An antibody Fv against a GntR family transcriptional regulator

The starting design is an antibody Fv that sits across a helix, a strand and neighboring loops of a DNA-binding GntR family transcriptional regulator from Actinomycetes. Every structure and binding effect described here is a computational prediction, not a measurement.

Target sequence: MIKWEPKYRYEEVADDLRERIHSGEFPPRTAIPAIPRIMQQYEVGRNTALHAVAVLAEEGLVVIKRSQGTFVVPPEDRPA

Starting design: VH: QITLKESGPTLVKPTQTLTLTCTFSGFSVDEDLVRDSWIRQPPGKALEWLASILPFDVKSYNPSLKSRLTVTKDTSKNQVVLTMTNMDPVDTATYYCARGLNHYFEYWGQGTLVTVSS VL: DIQMTQSPSSLSTSVGDRVTITCRASQDVRYRLAWYQQKPGKAPKLLIYDADTLESGVASRFSGSGSGTDFTFTISSLQPEDVATYFCQQHFSSPYTFGQGTKLEIK

Predicted complex (target, then binder):
Amino acid sequence: MIKWEPKYRYEEVADDLRERIHSGEFPPRTAIPAIPRIMQQYEVGRNTALHAVAVLAEEGLVVIKRSQGTFVVPPEDRPA
Amino acid sequence: QITLKESGPTLVKPTQTLTLTCTFSGFSVDEDLVRDSWIRQPPGKALEWLASILPFDVKSYNPSLKSRLTVTKDTSKNQVVLTMTNMDPVDTATYYCARGLNHYFEYWGQGTLVTVSS
Amino acid sequence: DIQMTQSPSSLSTSVGDRVTITCRASQDVRYRLAWYQQKPGKAPKLLIYDADTLESGVASRFSGSGSGTDFTFTISSLQPEDVATYFCQQHFSSPYTFGQGTKLEIK
Repeated sequence: MIKWEPKYRYEEVADDLRERIHSGEFPPRTAIPAIPRIMQQYEVGRNTALHAVAVLAEEGLVVIKRSQGTFVVPPEDRPA
Repeated sequence: QITLKESGPTLVKPTQTLTLTCTFSGFSVDEDLVRDSWIRQPPGKALEWLASILPFDVKSYNPSLKSRLTVTKDTSKNQVVLTMTNMDPVDTATYYCARGLNHYFEYWGQGTLVTVSS
Repeated sequence: DIQMTQSPSSLSTSVGDRVTITCRASQDVRYRLAWYQQKPGKAPKLLIYDADTLESGVASRFSGSGSGTDFTFTISSLQPEDVATYFCQQHFSSPYTFGQGTKLEIK
């Protein structure tokens, strides 16, 4: 039997954003949606959206540019 | 303009636990996803990254020290706290806190020298 | 861990001279390299990130170049206030590691 655990909402948002990045919806070196848009798209609060982006940033999938947004790291520039 | 200040004991004995606090003031609220880090510098030696914390308790640790480190953030006090267990004389260093958006360090505290000796 | 090795360990030169310091990473760090200045008794100051991007407010005489494993930091014309230790830091992969530093002095 596979052990089952429910996901927190921020994990679901992070997982979906990660899949959208990998599918090419957000090309390398382009911005992912800003926090208000993420809140709207996933019907989540600000803290949940921020938490999801923090997870992606710590994984090295995105980088934050002051006053310009959060950008997809090219696959060749991601750490192993 | 942001200001960071490290506080905590300047002398600890071997095997004791070190707790350091970084207090932020003049903080800009425009940046939601700031990364707060602890870095140390032994006298005359290279800087060593210890730990980082993002909002919502998203953390990372230097793997060589991970078993001894805990980083936490208290947003109500504008503080980030580092705990380092089982201190040894080789851990004598100036401990800095720093802030940035990425894995390089844009703003630094003044540093606090921690001496570990009997 | 990615080792960062700087050359030279120390350098003594004259005001107005061009200064060049190198940093070598033991593994490919892409362009993810930063340079810092540290004066005695002070915290480090970020000068350059992403190999060649100047931090806001940093004098234009400072520059960086390189990618992969070999990086260069340059001061185009040394000023008296540039006496400090300079070091590189890779910001590509955890643990984020620093060079041992290059002490710059004026003759």

Numbering runs sequentially along each chain. Heavy-chain Leu33, Phe56 and Val58 cover the target helix around Leu50, His51, Val53 and Ala54. Salt bridges join heavy-chain Asp32 to target Arg46 and heavy-chain Arg35 to target Glu58. Heavy-chain Asn102 hydrogen-bonds to the backbone of target Ile64, while heavy-chain Glu31, Leu101 and Glu106 gather around target Arg66. Light-chain Arg30 and Phe92 meet the target loop from Glu76 to Pro79.

The first trial, heavy-chain V58Y in CDR-H2, is predicted to improve binding. Valine rests against target Ala54 and Glu58. Tyrosine keeps those contacts and adds packing and a hydrogen bond with target His51. That reach plausibly outweighs the lost hydrogen bond from heavy-chain Ser60 to target Glu58. This design becomes the current lead.

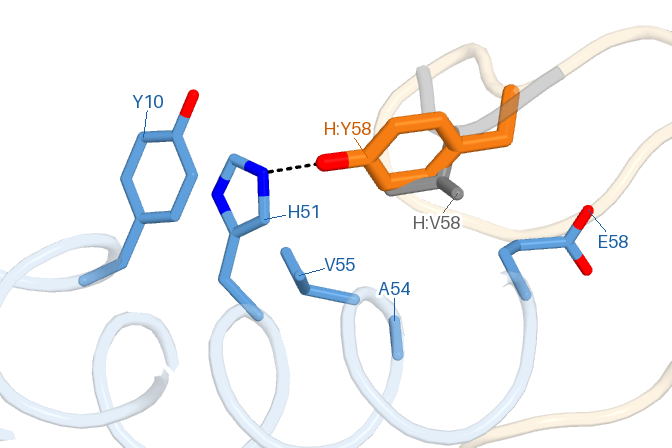
Heavy-chain V58Y is shown with the old side chain gray, the new one orange, and target residues including His51, Ala54 and Glu58 blue. Each close-up shows one of several predicted models, with close polar atoms joined by dashes; the text counts only contacts that most of the models share.

Combining heavy-chain D32K, L54V and L101P is computed to be strongly unfavorable. The original residues bridge to target Arg46 and touch target Leu50, Glu58, Ile64 and Arg66. The variant cannot be placed reliably. Lysine may repel Arg46 and proline may distort CDR-H3, but the effects cannot be separated. None of the edits is kept.

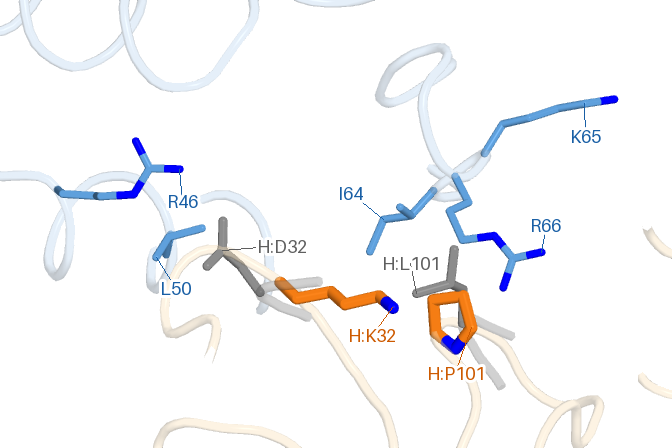
Heavy-chain D32K and L101P appear with target Arg46, Leu50, Ile64 and Arg66.

Heavy-chain E31D, in CDR-H1, is predicted to diminish binding. Glutamate forms a salt bridge with target Arg66, whereas aspartate finds no stable partner. The shorter acid probably lacks the reach in this version of the loop. Some CDR-H2 packing also disappears, and the current lead stands.

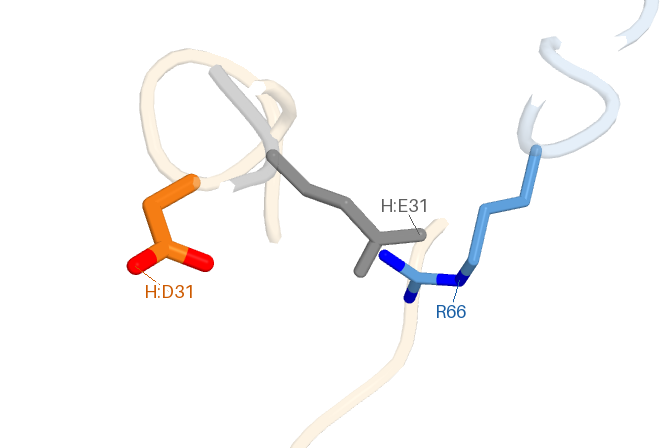
Heavy-chain E31D is drawn beside target Arg66.

Heavy-chain L101I makes the design far less likely to bind, by the model. This CDR-H3 leucine lies against target Ile64 and Arg66, and the isoleucine variant yields no trustworthy complex. The two residues are equal in size, so branching nearer the backbone may be the difficulty. Leucine remains.

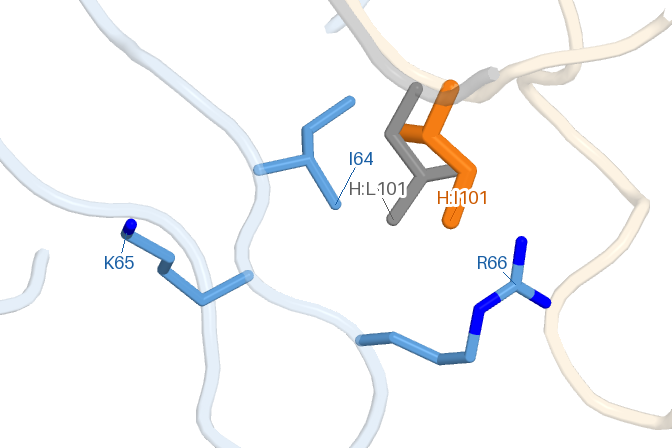
Heavy-chain L101I appears with target Ile64, Lys65 and Arg66.

With light-chain F92W in CDR-L3, the design is more likely to bind, by the model. Phenylalanine covers target Arg78 and Pro79, and tryptophan extends the coverage to Asp77. Light-chain Arg30 also gains packing with target Glu76 and a salt bridge to Asp77. The broader ring appears to seat this loop more fully, and it enters the current lead.

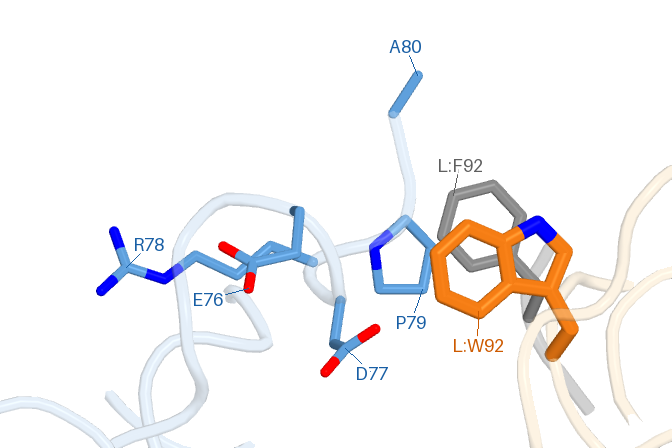
Light-chain F92W is shown with target residues Glu76 through Ala80.

Light-chain R30Y, in CDR-L1, is predicted to impair binding severely. Arginine hydrogen-bonds to the backbone of target Glu76 and pairs with Asp77. No dependable arrangement emerges with tyrosine, whose neutral ring is presumably a poorer partner for this acidic stretch. Arginine stays.

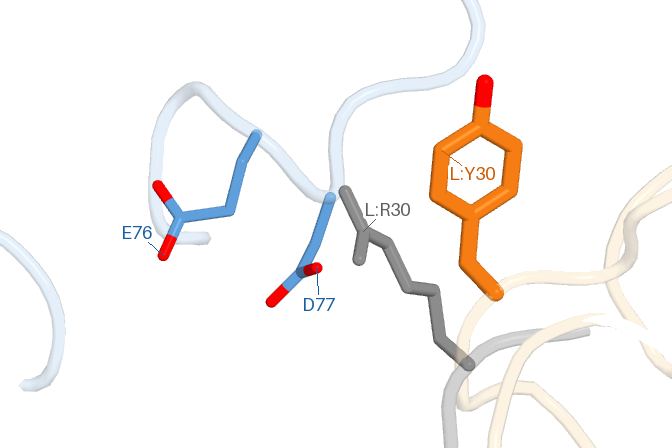
Light-chain R30Y appears alongside target Glu76 and Asp77.

Light-chain E55Q leaves predicted binding essentially unchanged. Neither side chain at this CDR-L2 position makes lasting contact with the target, which fits the indifference to charge. The edit is not carried forward.

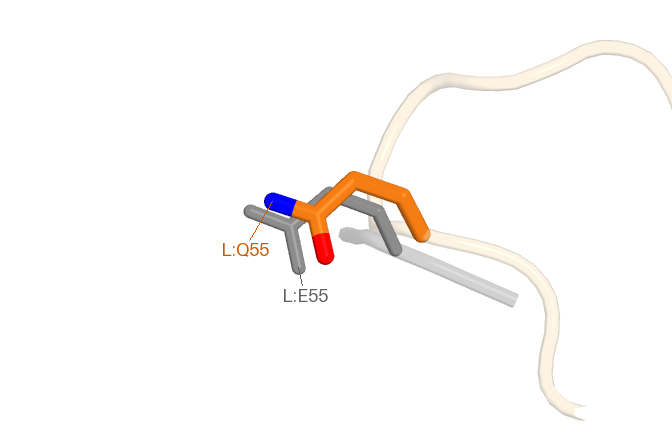
Light-chain E55Q is shown with no target residue near enough to draw.

A trial joining heavy-chain Y58V and L101T with light-chain W92F is computed to be highly unfavorable. It shrinks the side chains meeting target His51, Arg66 and the Asp77 loop, and the resulting complex is too uncertain to interpret. Undoing both earlier gains probably contributes, while threonine's share is unknown. The current lead is retained.

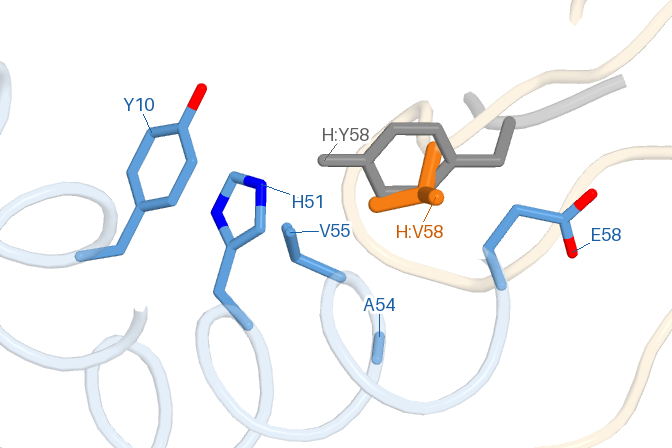
Heavy-chain Y58V is drawn with target His51, Ala54 and Glu58.

Heavy-chain F56Q, in CDR-H2, is predicted to diminish binding sharply. Phenylalanine spreads over target Leu50, His51 and Ala54, while the glutamine variant has no reliable placement. A flexible, polar amide seems ill suited to this largely nonpolar patch, and the edit is dropped.

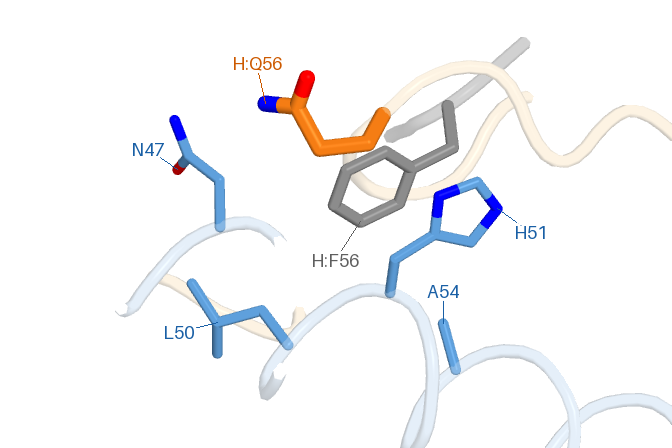
Heavy-chain F56Q appears with target Asn47, Leu50, His51 and Ala54.

Together, heavy-chain V29E, E31D and P55V are predicted to boost binding. Heavy-chain Glu29 just grazes target Arg46, where valine had no stable contact, and position 55 stays unengaged. Heavy-chain Asp31 now preserves the salt bridge to target Arg66 that it lost when introduced alone. The accompanying edits may reposition the loops or improve the charge match, but the contacts do not establish a cause. All three enter the current lead.

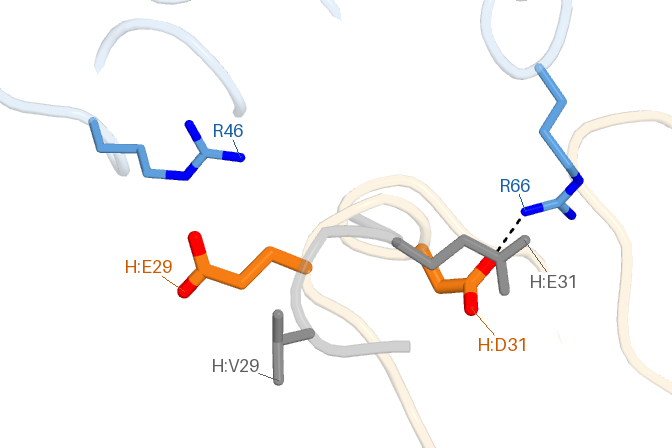
Heavy-chain E31D and V29E are shown with target Arg46 and Arg66.

Heavy-chain L33F, in CDR-H1, is computed to be unfavorable. Leucine nestles among target Leu50, Val53 and Ile64. Phenylalanine also touches target Ala54, but heavy-chain Asn102 loses its hydrogen bond to the Ile64 backbone. The extra bulk may displace that neighbor, and leucine is kept.

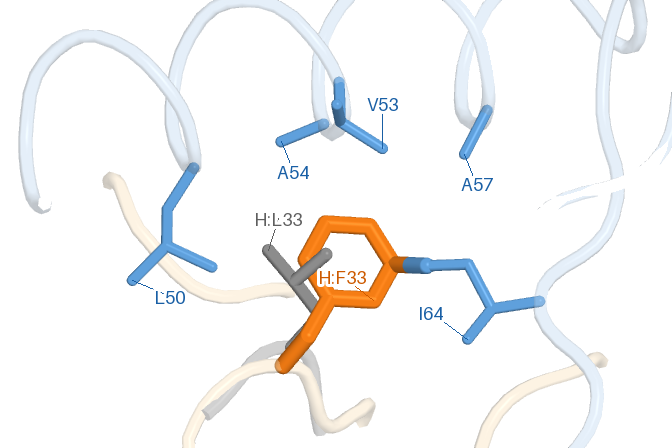
Heavy-chain L33F is drawn among target Leu50, Val53, Ala54 and Ile64.

With heavy-chain E29L, Y58V and L101T, the design is much less likely to bind, by the model. On the heavy chain, Leu29 loses the faint contact with target Arg46, Val58 touches target Ala54 and Glu58 but misses His51, and Thr101 still meets target Arg66. The current lead's salt bridge from light-chain Asp50 to target Lys65 also disappears. This trial isolates no single cause, and the set is discarded.

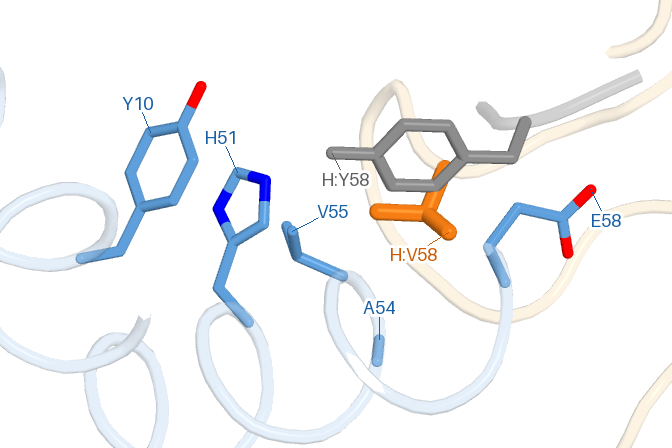
Heavy-chain Y58V appears near target His51, Ala54 and Glu58.

Heavy-chain Y58V alone is predicted to impair binding greatly. Valine again gives up target His51, and heavy-chain Phe56 loses its hold on target Leu50, His51 and Ala54. A new contact between heavy-chain Val55 and target His51 does not compensate. Tyrosine, which stays, seems both to grip the helix and to support the neighboring ring.

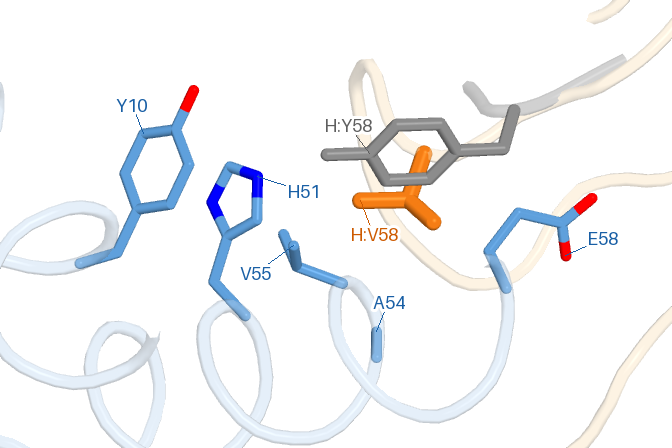
Heavy-chain Y58V is shown beside target His51, Ala54 and Glu58.

Heavy-chain F56S is computed to be very unfavorable. Serine still touches target Leu50 and His51 but no longer Ala54. The hydrogen bond from heavy-chain Tyr58 to target His51 is lost, as is the light-chain Asp50 bridge to target Lys65. As with glutamine, a polar replacement apparently cannot supply the ring's broad surface. Phenylalanine remains.

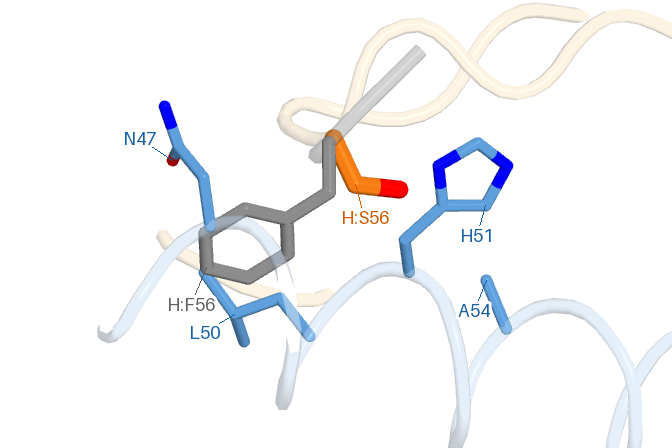
Heavy-chain F56S is shown with target Leu50, His51 and Ala54, the old binder overlaid on the new pose.

Light-chain R30N is predicted to diminish binding. Packing with target Glu76 and a salt bridge to Asp77 give way to a hydrogen bond with Asp77, and the light-chain Asp50 bridge again disappears. Retaining a polar contact may explain why asparagine costs less than tyrosine did. The current lead keeps arginine.

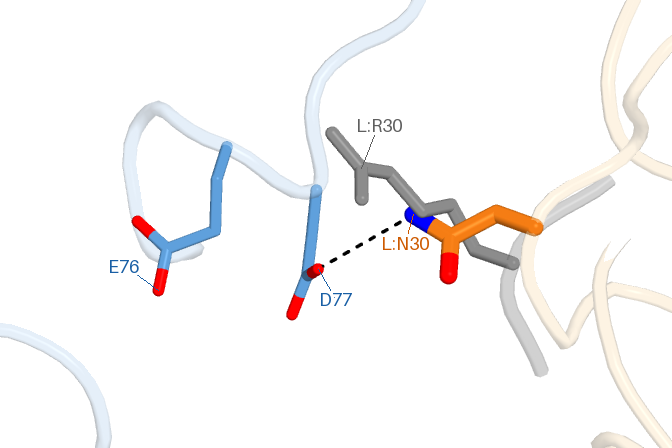
Light-chain R30N is drawn with target Glu76 and Asp77.

Heavy-chain Y58W and E106L, combined with light-chain R32I, are predicted to impair binding severely. The original residues bond to target His51, Arg66 and the Asp77 backbone, respectively. The variant's position is unresolved, so losing those polar interactions is only a plausible explanation. None of the edits is adopted.

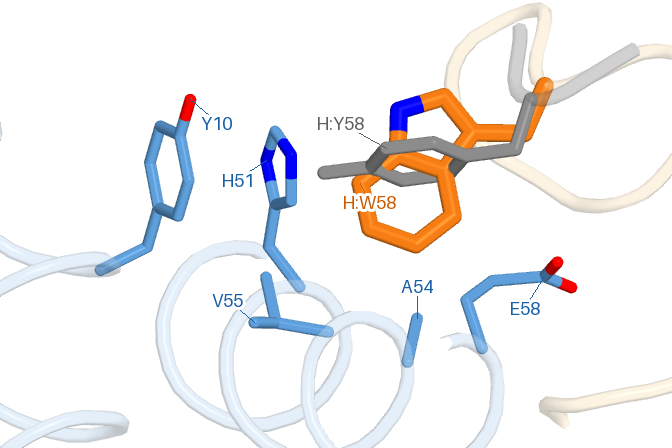
Heavy-chain Y58W appears with target His51, Ala54 and Glu58.

Light-chain Y31H, in CDR-L1, is computed to be roughly neutral. Tyrosine leans on target Asp77, while histidine has no persistent contact, and light-chain Arg30 lets go of target Glu76 and Asp77. The contacts do not explain why these losses cost so little. The current lead is unchanged.

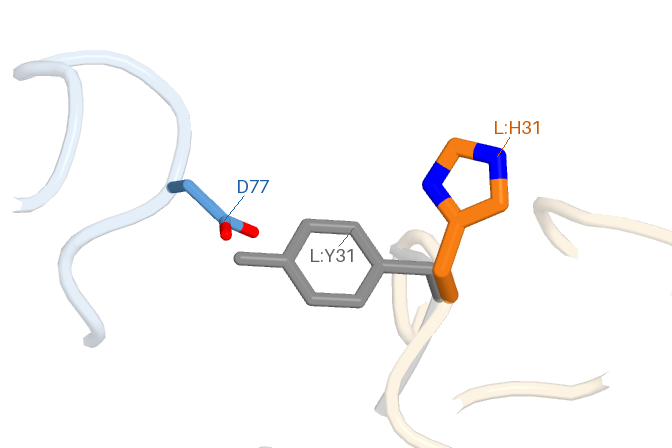
Light-chain Y31H is shown beside target Asp77.

The best design overall carries heavy-chain V29E, E31D, P55V and V58Y with light-chain F92W. By the model, it is far more likely to bind than the starting design, with moderate confidence in its interface.

Final design: VH: QITLKESGPTLVKPTQTLTLTCTFSGFSEDDDLVRDSWIRQPPGKALEWLASILVFDYKSYNPSLKSRLTVTKDTSKNQVVLTMTNMDPVDTATYYCARGLNHYFEYWGQGTLVTVSS VL: DIQMTQSPSSLSTSVGDRVTITCRASQDVRYRLAWYQQKPGKAPKLLIYDADTLESGVASRFSGSGSGTDFTFTISSLQPEDVATYFCQQHWSSPYTFGQGTKLEIK

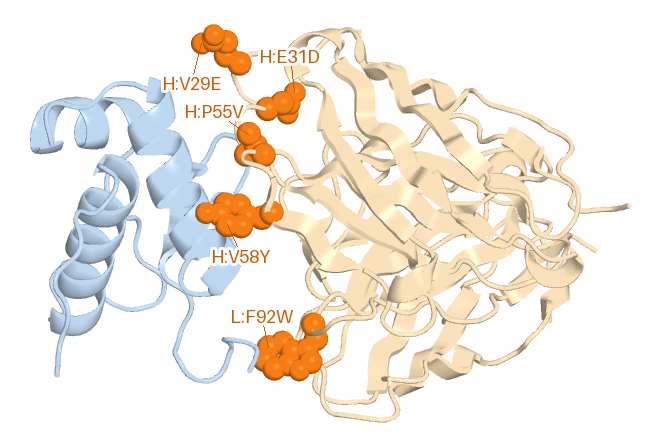
The whole final complex shows the target in pale blue, the binder in pale orange, and side chains that differ from the start as orange spheres.

On the target helix, the predictions favor heavy-chain Phe56 for aromatic packing, heavy-chain Tyr58 for packing and a hydrogen bond to target His51, and the modestly sized heavy-chain Leu33. Around this patch, the favored design matches charges: heavy-chain Asp32 with target Arg46, heavy-chain Arg35 with target Glu58, heavy-chain Asp31 and Glu106 with target Arg66, and light-chain Asp50 with target Lys65. Heavy-chain Leu101 rests against target Arg66 while heavy-chain Asn102 holds the strand backbone. At the target loop around Asp77, the predictions favor the broad ring of light-chain Trp92 and the long, basic light-chain Arg30, although its salt bridge does not appear indispensable.

In the heavy chain, the predictions disfavor polar replacements at 56, valine at 58, extra bulk at 33 and isoleucine at 101, and in the light chain, neutral replacements at 30. They support shortening heavy-chain Glu31 only in the company of V29E and P55V.